How can a small helical protein cover exposed hydrophobic side chains while also satisfying the backbone groups and charges around them? That is the problem posed by this site, a mix of loops and short helices on a putative endonuclease involved in recombination, from Cyanobacteriota.

Target sequence: MVLVLGFDPGRDKCGLALVETTGEIIEQQVVNSEEVISTLNNWLSRYVVGKMVMGNQTTASQWKEKLTASFATIPIEMVDERNSSLEARDRYWELYPARGLSALIPKGMRLPPRPIDDIVAIILVERSRDAI

Starting design, a two-helix minibinder of 77 residues: LLELVRAAFEEFKVIQRGNLRLARREVEEYREKAARDEKSREEYEAAKRMERENIRFSKEAVRLFRELIRRLERIEQ

The two are predicted to dock like this:
Amino acid sequence: MVLVLGFDPGRDKCGLALVETTGEIIEQQVVNSEEVISTLNNWLSRYVVGKMVMGNQTTASQWKEKLTASFATIPIEMVDERNSSLEARDRYWELYPARGLSALIPKGMRLPPRPIDDIVAIILVERSRDAI
Amino acid sequence: LLELVRAAFEEFKVIQRGNLRLARREVEEYREKAARDEKSREEYEAAKRMERENIRFSKEAVRLFRELIRRLERIEQ
Repeated sequence: MVLVLGFDPGRDKCGLALVETTGEIIEQQVVNSEEVISTLNNWLSRYVVGKMVMGNQTTASQWKEKLTASFATIPIEMVDERNSSLEARDRYWELYPARGLSALIPKGMRLPPRPIDDIVAIILVERSRDAI
Repeated sequence: LLELVRAAFEEFKVIQRGNLRLARREVEEYREKAARDEKSREEYEAAKRMERENIRFSKEAVRLFRELIRRLERIEQ
């Protein structure tokens, strides 16, 4: 089973996801930026990762260098991340439907109560798959 | 019924205040991103529009709850 790793880099928090080629989500996590490498080492000890996918925003080059230095055998594909955060917000509510009185707030106006960088990472993997 | 509606109104206000705080934070975050990366301009404008619509929705929801409570008070008096 070969997986694709999604990475949404950020200054303080980063999103990580492992996704099967079928689209099944194996792991998803929001981590502090200083914990990215250790989290990835843990996942790579348990899973086979065929490539990494990350967004092409301004901070991406620093992270690409760091990931290449730590995981030289895994190719890194860059994808367009435009509107990925807006798409991730909609996806959050599909995965975790609102309960109680929160449901009175329309979905387009209801903000996730936690960081969703992990969901952005999933979307980046999906975009890399759809480009084929 | 009146007490149930009053409790729901108070709970909704707490929930929606938190939601508006998150909407404001999103606007500020996209403003900062757009200042560094023009690719984020569209997302910034969408966040501003969403916050404005959210505020409008909040005002209408509050008005509706208050009207419902006022009508129930008249019935139960």

All structures and binding effects here are computed estimates that await experimental confirmation. Each variant edits the template, meaning the best binder so far, and is compared with it.

## Variant 1

Q: True or false: Lys39Met, Glu53Arg and Phe57Trp would cost the binder some predicted binding.

A: True, a great deal, so the template stays. On helix 2, Phe57 rests against target Ile105, Pro106 and Met109, while Lys39 and Glu53 only graze the target. The variant has no reliable bound structure, so contacts cannot identify the harmful edit.

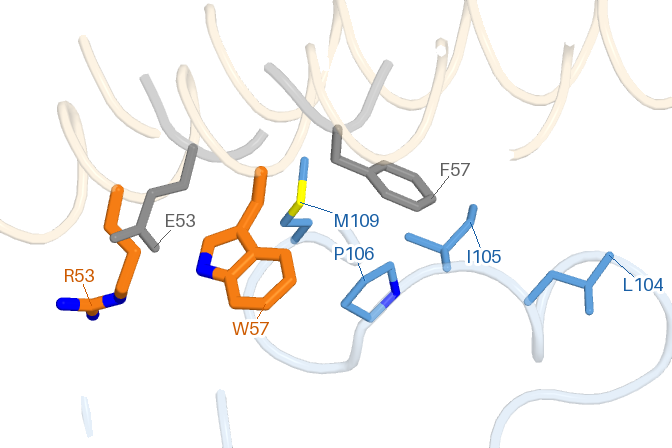
Phe57Trp and Glu53Arg with target Leu104, Ile105, Pro106 and Met109; old side chains are gray, new ones orange and target residues blue. These views use one predicted model apiece and draw its polar contacts as dashes; a bond that most other predictions lack is treated as absent in the text.

## Variant 2

Q: How does binding shift, if at all, with Leu22Arg, Tyr30Leu and Asn54Phe?

A: It is predicted to shift far downward, and the template stands. Leu22 originally touches target Leu111, Tyr30 hydrogen-bonds to target Ser85, and Asn54 to the backbone of target Met109. Leucine and phenylalanine side chains cannot make those bonds, which may be why no convincing complex emerges.

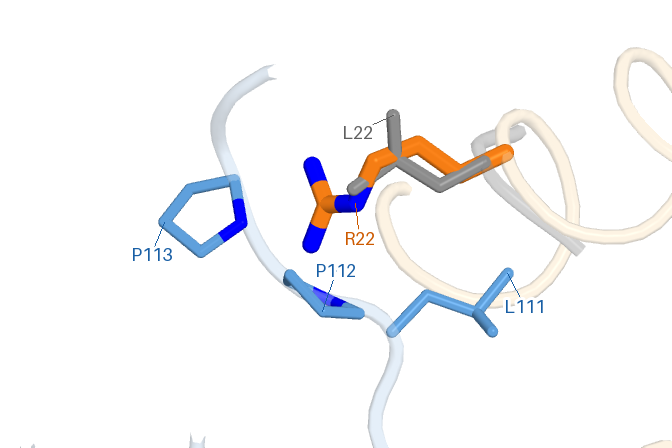
Leu22Arg with target Leu111, Pro112 and Pro113.

## Variant 3

Q: What's the binding outcome of Asn19Gly, Tyr30Ile and Glu42Gly?

A: A large predicted reduction, with no dependable placement. The template's Asn19 hydrogen-bonds to the target backbone at Met109 and Leu111. Glycine offers no side chain for this and tends to loosen helices, while Ile30 lacks the hydroxyl that reaches target Ser85. Glu42 has no steady contact to lose. The edits are dropped.

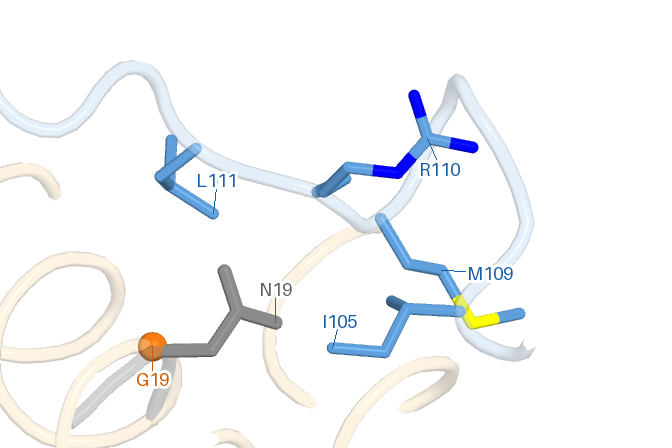
Asn19Gly, overlaid on the template's pose, with target Ile105, Met109 and Leu111.

## Variant 4

Q: True or false: Phe12Asp, Leu22Ile, Asn54Leu and Phe57Tyr would weaken binding.

A: True, predicted binding falls sharply, and the template stays. The variant cannot be placed with confidence. Aspartate is plausibly a poor substitute for the ring lying against target Leu104, and Leu54 gives up a hydrogen bond, though the two milder edits may also contribute.

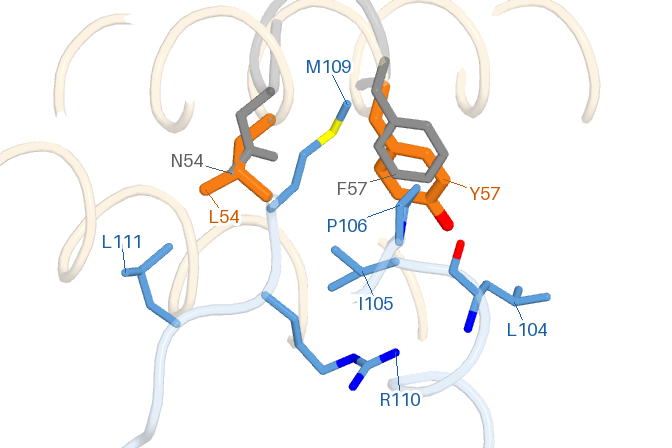
Phe57Tyr and Asn54Leu, overlaid on the template's pose, with target Ile105, Pro106 and Met109.

## Variant 5

Q: Can you tell how binding shifts with Val27Ile, Lys39Met and Ser40Phe?

A: It shifts far upward in the prediction, and this becomes the template. Where Lys39 only grazes target Asn56, Met39 lies against target Asn56, Gln57 and Glu81. Phe40 reaches target Gln57, whereas serine has no steady partner. Nonpolar side chains may suit this polar patch by covering the carbon portions of its residues.

Nearby, binder Asp37 and Glu43 gain hydrogen bonds to the backbone of target Thr58 and Ser85, respectively, and binder Glu42 gains one to target Asn83. Position 27 has no steady contact before or after, but no edit is tested alone.

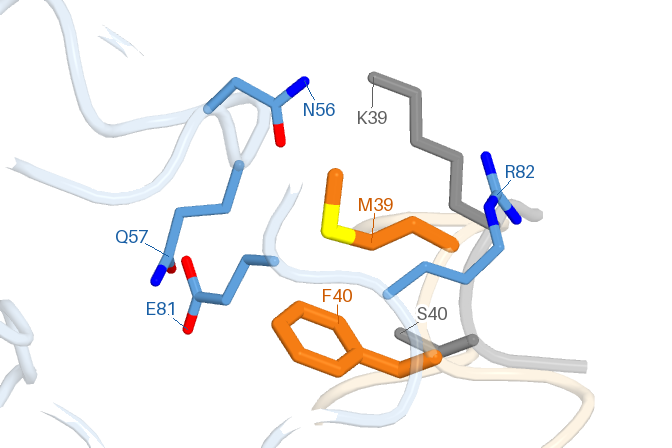
Lys39Met and Ser40Phe with target Asn56, Gln57, Glu81 and Arg82.

## Variant 6

Q: What's the binding outcome of Asn19Tyr, Ala23Met, Met50Val and Glu53Val?

A: A steep predicted reduction, so none is kept. No clear binding mode remains. Tyrosine is probably too large to reproduce Asn19's bonds to the target backbone, and valine may be too short to cover target Met109 and Leu111 as Met50 does. Ala23 and Glu53 have only marginal contacts to lose.

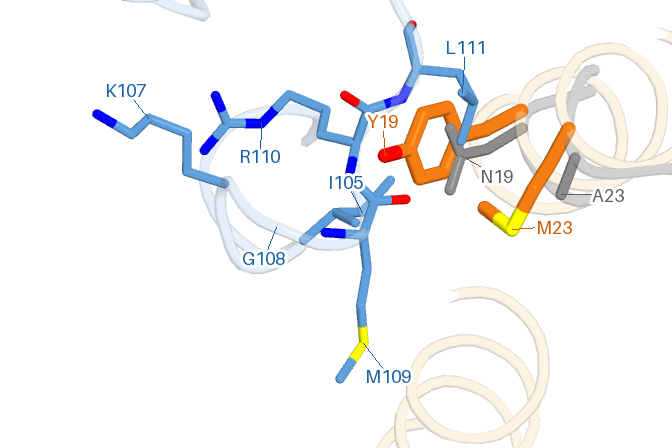
Asn19Tyr and Ala23Met, overlaid on the template's pose, with target Ile105, Met109 and Leu111.

## Variant 7

Q: True or false: Phe12Met, Gln16Glu, Glu26Arg and Arg71Glu would cost some binding.

A: True, much predicted binding is lost, along with any reliable pose. Glu26 forms a salt bridge with target Arg89, so reversing its charge could cause repulsion. The edits also remove a ring beside target Leu104 and put a charge beside target Ile105; binder Arg71 has no steady contact. The template stays.

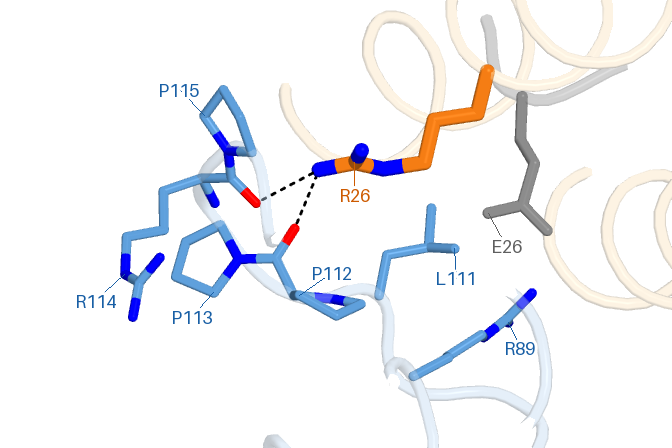
Glu26Arg with target Arg89, Leu111, Pro113 and Arg114.

## Variant 8

Q: How does binding shift, if at all, with Leu22Arg, Glu26Val, Phe57Trp and Lys59Arg?

A: Predicted binding shifts upward, and all four edits enter the template. Arg22 keeps leucine's contact with target Leu111, adds target Pro113, and hydrogen-bonds to the backbone of target Leu111 and Pro112. Its long stem and donor-rich tip seem suited to this loop. The larger Trp57 keeps phenylalanine's partners and adds target Leu104.

Val26 gives up the salt bridge, Gln16 loosens from target Ile105, and position 59 still has no steady contact. The gain belongs to the set. With Lys39Met and Phe57Trp now both accepted, Glu53Arg becomes the suspect in variant 1, although the templates differ.

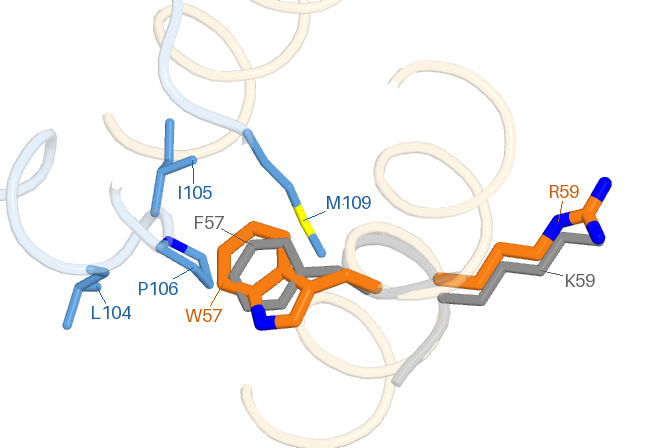
Phe57Trp and Lys59Arg with target Leu104, Ile105, Pro106 and Met109.

## Variant 9

Q: What's the binding outcome of Ala8Phe, Phe40Lys and Trp57Leu?

A: A large computed reduction, leaving the template unchanged. Two contacting rings disappear: Phe40 from target Gln57 and Glu81, and Trp57 from the hydrophobic patch around target Ile105. Phe8 might also crowd target Leu101, but without a trustworthy complex these remain guesses at the cause.

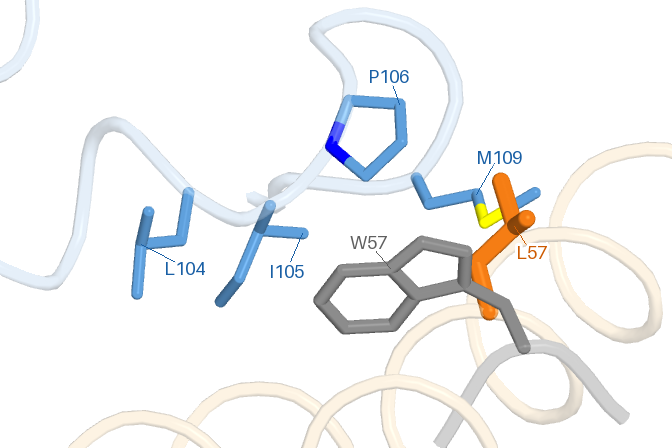
Trp57Leu, overlaid on the template's pose, with target Leu104, Ile105, Pro106 and Met109.

## Variant 10

Q: True or false: Glu11Leu, Arg22Met and Ala23Asp would weaken binding.

A: True, predicted binding drops steeply, and the edits are discarded. No secure pose results. Methionine cannot donate Arg22's hydrogen bonds, and Asp23 brings charge to where alanine touches target Leu111, both plausible penalties. The effect of replacing Glu11 against target Leu101 is unresolved.

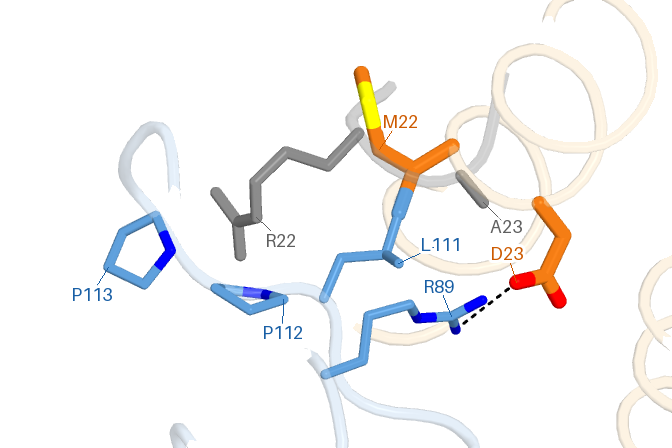
Arg22Met and Ala23Asp with target Arg89, Leu111, Pro112 and Pro113.

## Variant 11

Q: Can you tell how binding shifts with Phe12Met, Met39Ile, Trp57Phe and Arg66Asp?

A: Modelled binding shifts far downward, with no credible complex, so the template stays. Met39 now spans target Asn56, Gln57, Glu81 and Arg82, a reach that branched isoleucine probably lacks. The edits at 12 and 57 may together uncover target Leu104. Binder Arg66 has no steady target partner.

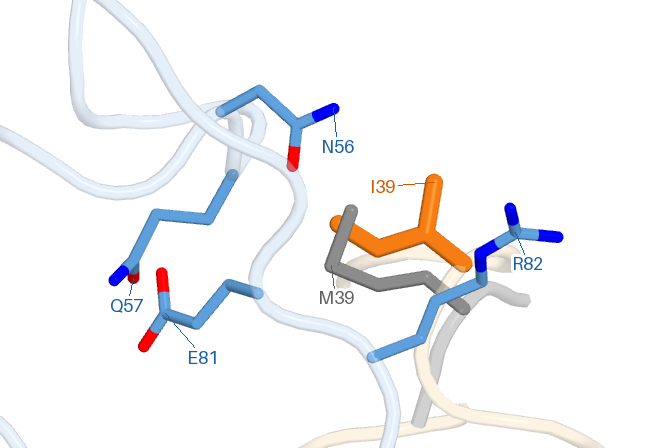
Met39Ile with target Asn56, Gln57, Glu81 and Arg82.

## Variant 12

Q: What's the binding outcome of Gln16Met, Glu42Thr and Asn54Phe?

A: No meaningful predicted shift, and the template is retained. Thr42 loses the hydrogen bond to target Asn83, and Met16 loses only a glancing contact. Phe54 gives up the backbone bond to target Met109 but rests against that residue and target Ile105, while binder Phe12 gains target Leu101. Added packing may offset the lost bonds. This tolerance, with Arg22 already accepted, casts suspicion on Tyr30Leu in variant 2.

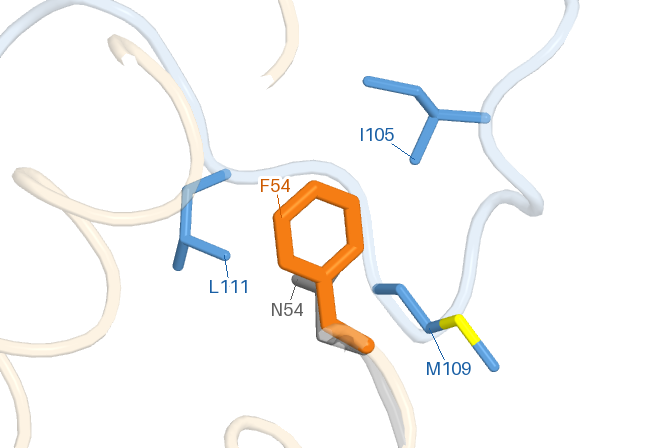
Asn54Phe with target Ile105, Met109 and Leu111.

## Variant 13

Q: True or false: Ala8Tyr, Asn19Ser, Arg22Leu and Met39Glu would cost some binding.

A: True, the predicted loss is large, and nothing carries forward. The variant finds no dependable pose. Serine is probably too short for Asn19's bonds to the target backbone, and leucine cannot make Arg22's. Glu39 may also repel target Glu81, while Tyr8 adds bulk near target Leu101.

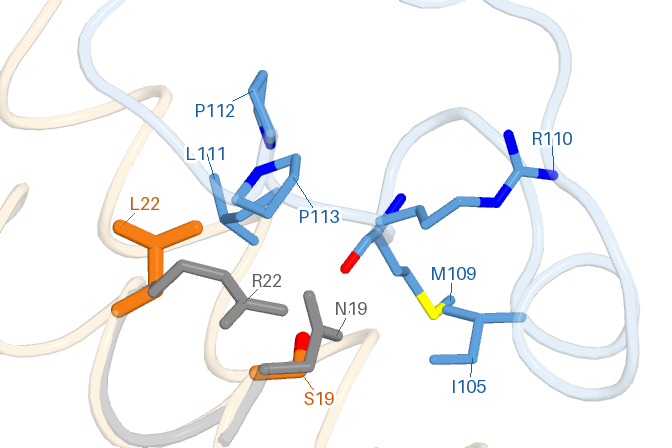
Asn19Ser and Arg22Leu, overlaid on the template's pose, with target Met109, Leu111 and Pro112.

## Variant 14

Q: How does binding shift, if at all, with Asn19Tyr, Glu42Leu and Trp57Met?

A: It is computed to shift far downward, and the template stands. Placement is uncertain, but variant 12 tolerates losing Glu42's hydrogen bond. The likelier causes are therefore the loss of Asn19's amide and of Trp57's broad ring over the target's hydrophobic patch.

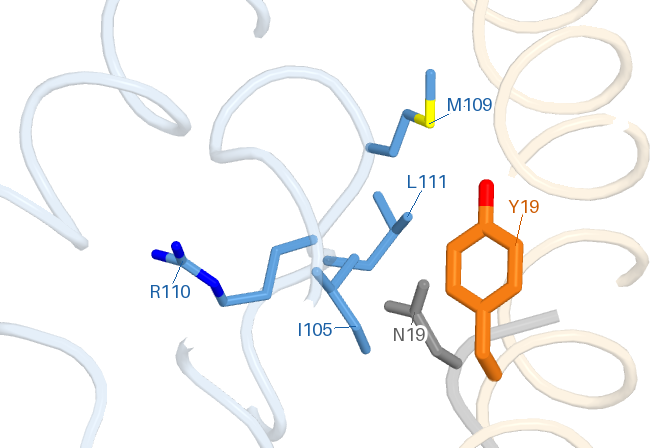
Asn19Tyr, overlaid on the template's pose, with target Ile105, Met109 and Leu111.

## Variant 15

Q: What's the binding outcome of Arg36Lys, Met39Gln, Met50Ser and Asn54Tyr?

A: A large predicted reduction, so the template stays. Of Met39's partners, Gln39 keeps only target Arg82. Ser50 leaves target Met109 and Leu111 and merely brushes target Gly108. Tyr54 touches target Met109 without the hydrogen bond, and position 36 remains peripheral. Replacing both methionines with polar residues probably sacrifices too much packing.

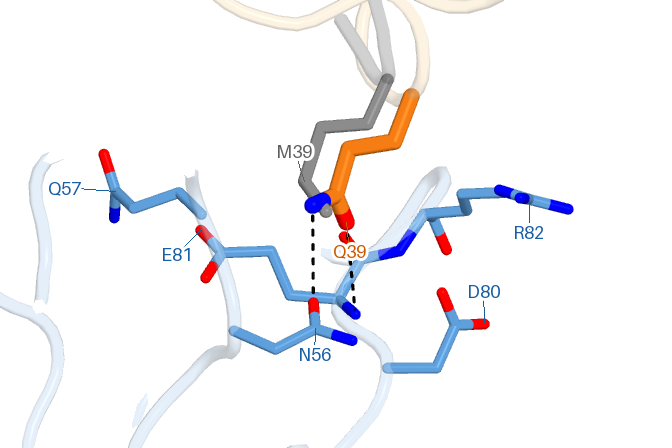
Met39Gln with target Asn56, Gln57, Glu81 and Arg82.

## Variant 16

Q: True or false: Arg22Leu, Met39Ile, Asn54Met and Trp57Phe would weaken binding.

A: True, predicted binding declines, and the edits are dropped. Leu22 and Met54 still touch the target but lose their bonds to its backbone. Ile39 loses target Asn56 and Glu81, and Phe57 loses target Leu104. Binder Gln16 takes over Asn19's bond to target Met109, and helix 1 makes new contacts with target Ile105, apparently without fully compensating.

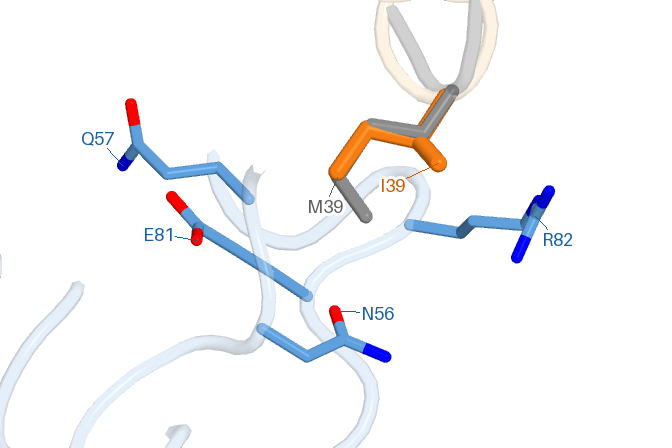
Met39Ile with target Asn56, Gln57, Glu81 and Arg82.

## Variant 17

Q: Can you tell how binding shifts with Met39Gln, Phe40Trp and Glu53Gly?

A: It shifts far downward in the prediction, leaving the template in place. Gln39 may cover less surface, as in variant 15, Trp40 may crowd target Gln57 and Glu81, and Gly53 could destabilize helix 2. With no reliable complex, contacts cannot decide among these.

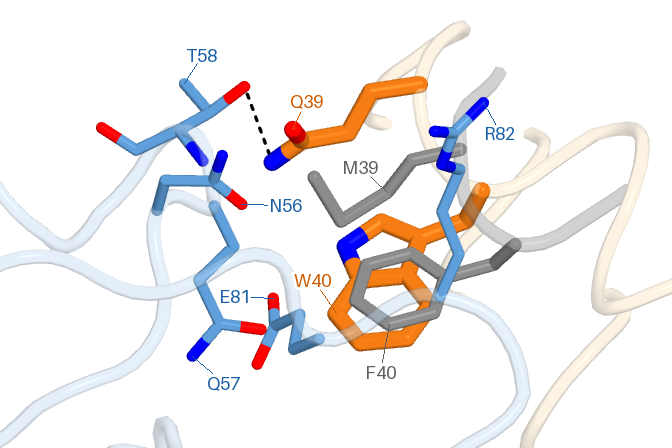
Met39Gln and Phe40Trp with target Asn56, Gln57, Glu81 and Arg82.

## What this target wants

The best design is variant 8, predicted to bind far better than the start, with a confidently modelled interface. It carries Leu22Arg, Glu26Val, Val27Ile, Lys39Met, Ser40Phe, Phe57Trp and Lys59Arg.

Final sequence: LLELVRAAFEEFKVIQRGNLRRARRVIEEYREKAARDEMFREEYEAAKRMERENIRWSREAVRLFRELIRRLERIEQ

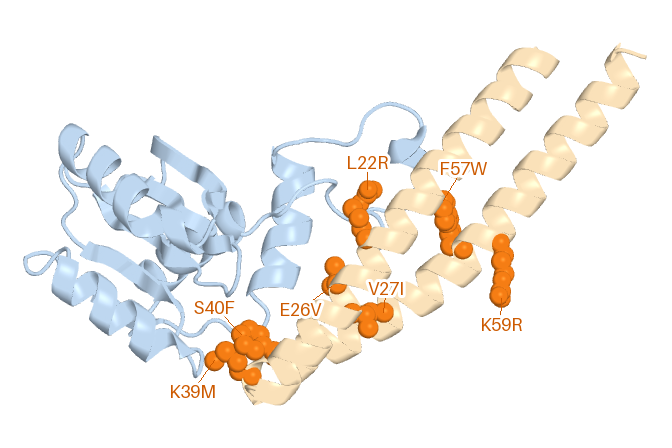
The final complex, with the target pale blue, the binder pale orange and side chains that differ from the start as orange spheres.

The predictions favor engaging two regions, though every preference is inferred from grouped edits. Along target Leu101 to Pro113, they favor hydrophobic cover from binder Phe12, Ile15, Met50 and Trp57, a small Ala23, and hydrogen bonds from Asn19 and Arg22 to the target backbone. Around target Asn56 to Thr58 and Glu81 to Ser85, they favor a flexible, nonpolar Met39 and an aromatic Phe40 on the binder, flanked by hydrogen bonds from Tyr30, Asp37 and Glu43.

Binder positions 16, 42 and 54 appear more forgiving, and the salt bridge at 26 can be spared. The predictions disfavor replacing Asn19 or Tyr30, shrinking 50 or 57, putting branched or polar residues at 39, and introducing charge at 12, 23 or 40.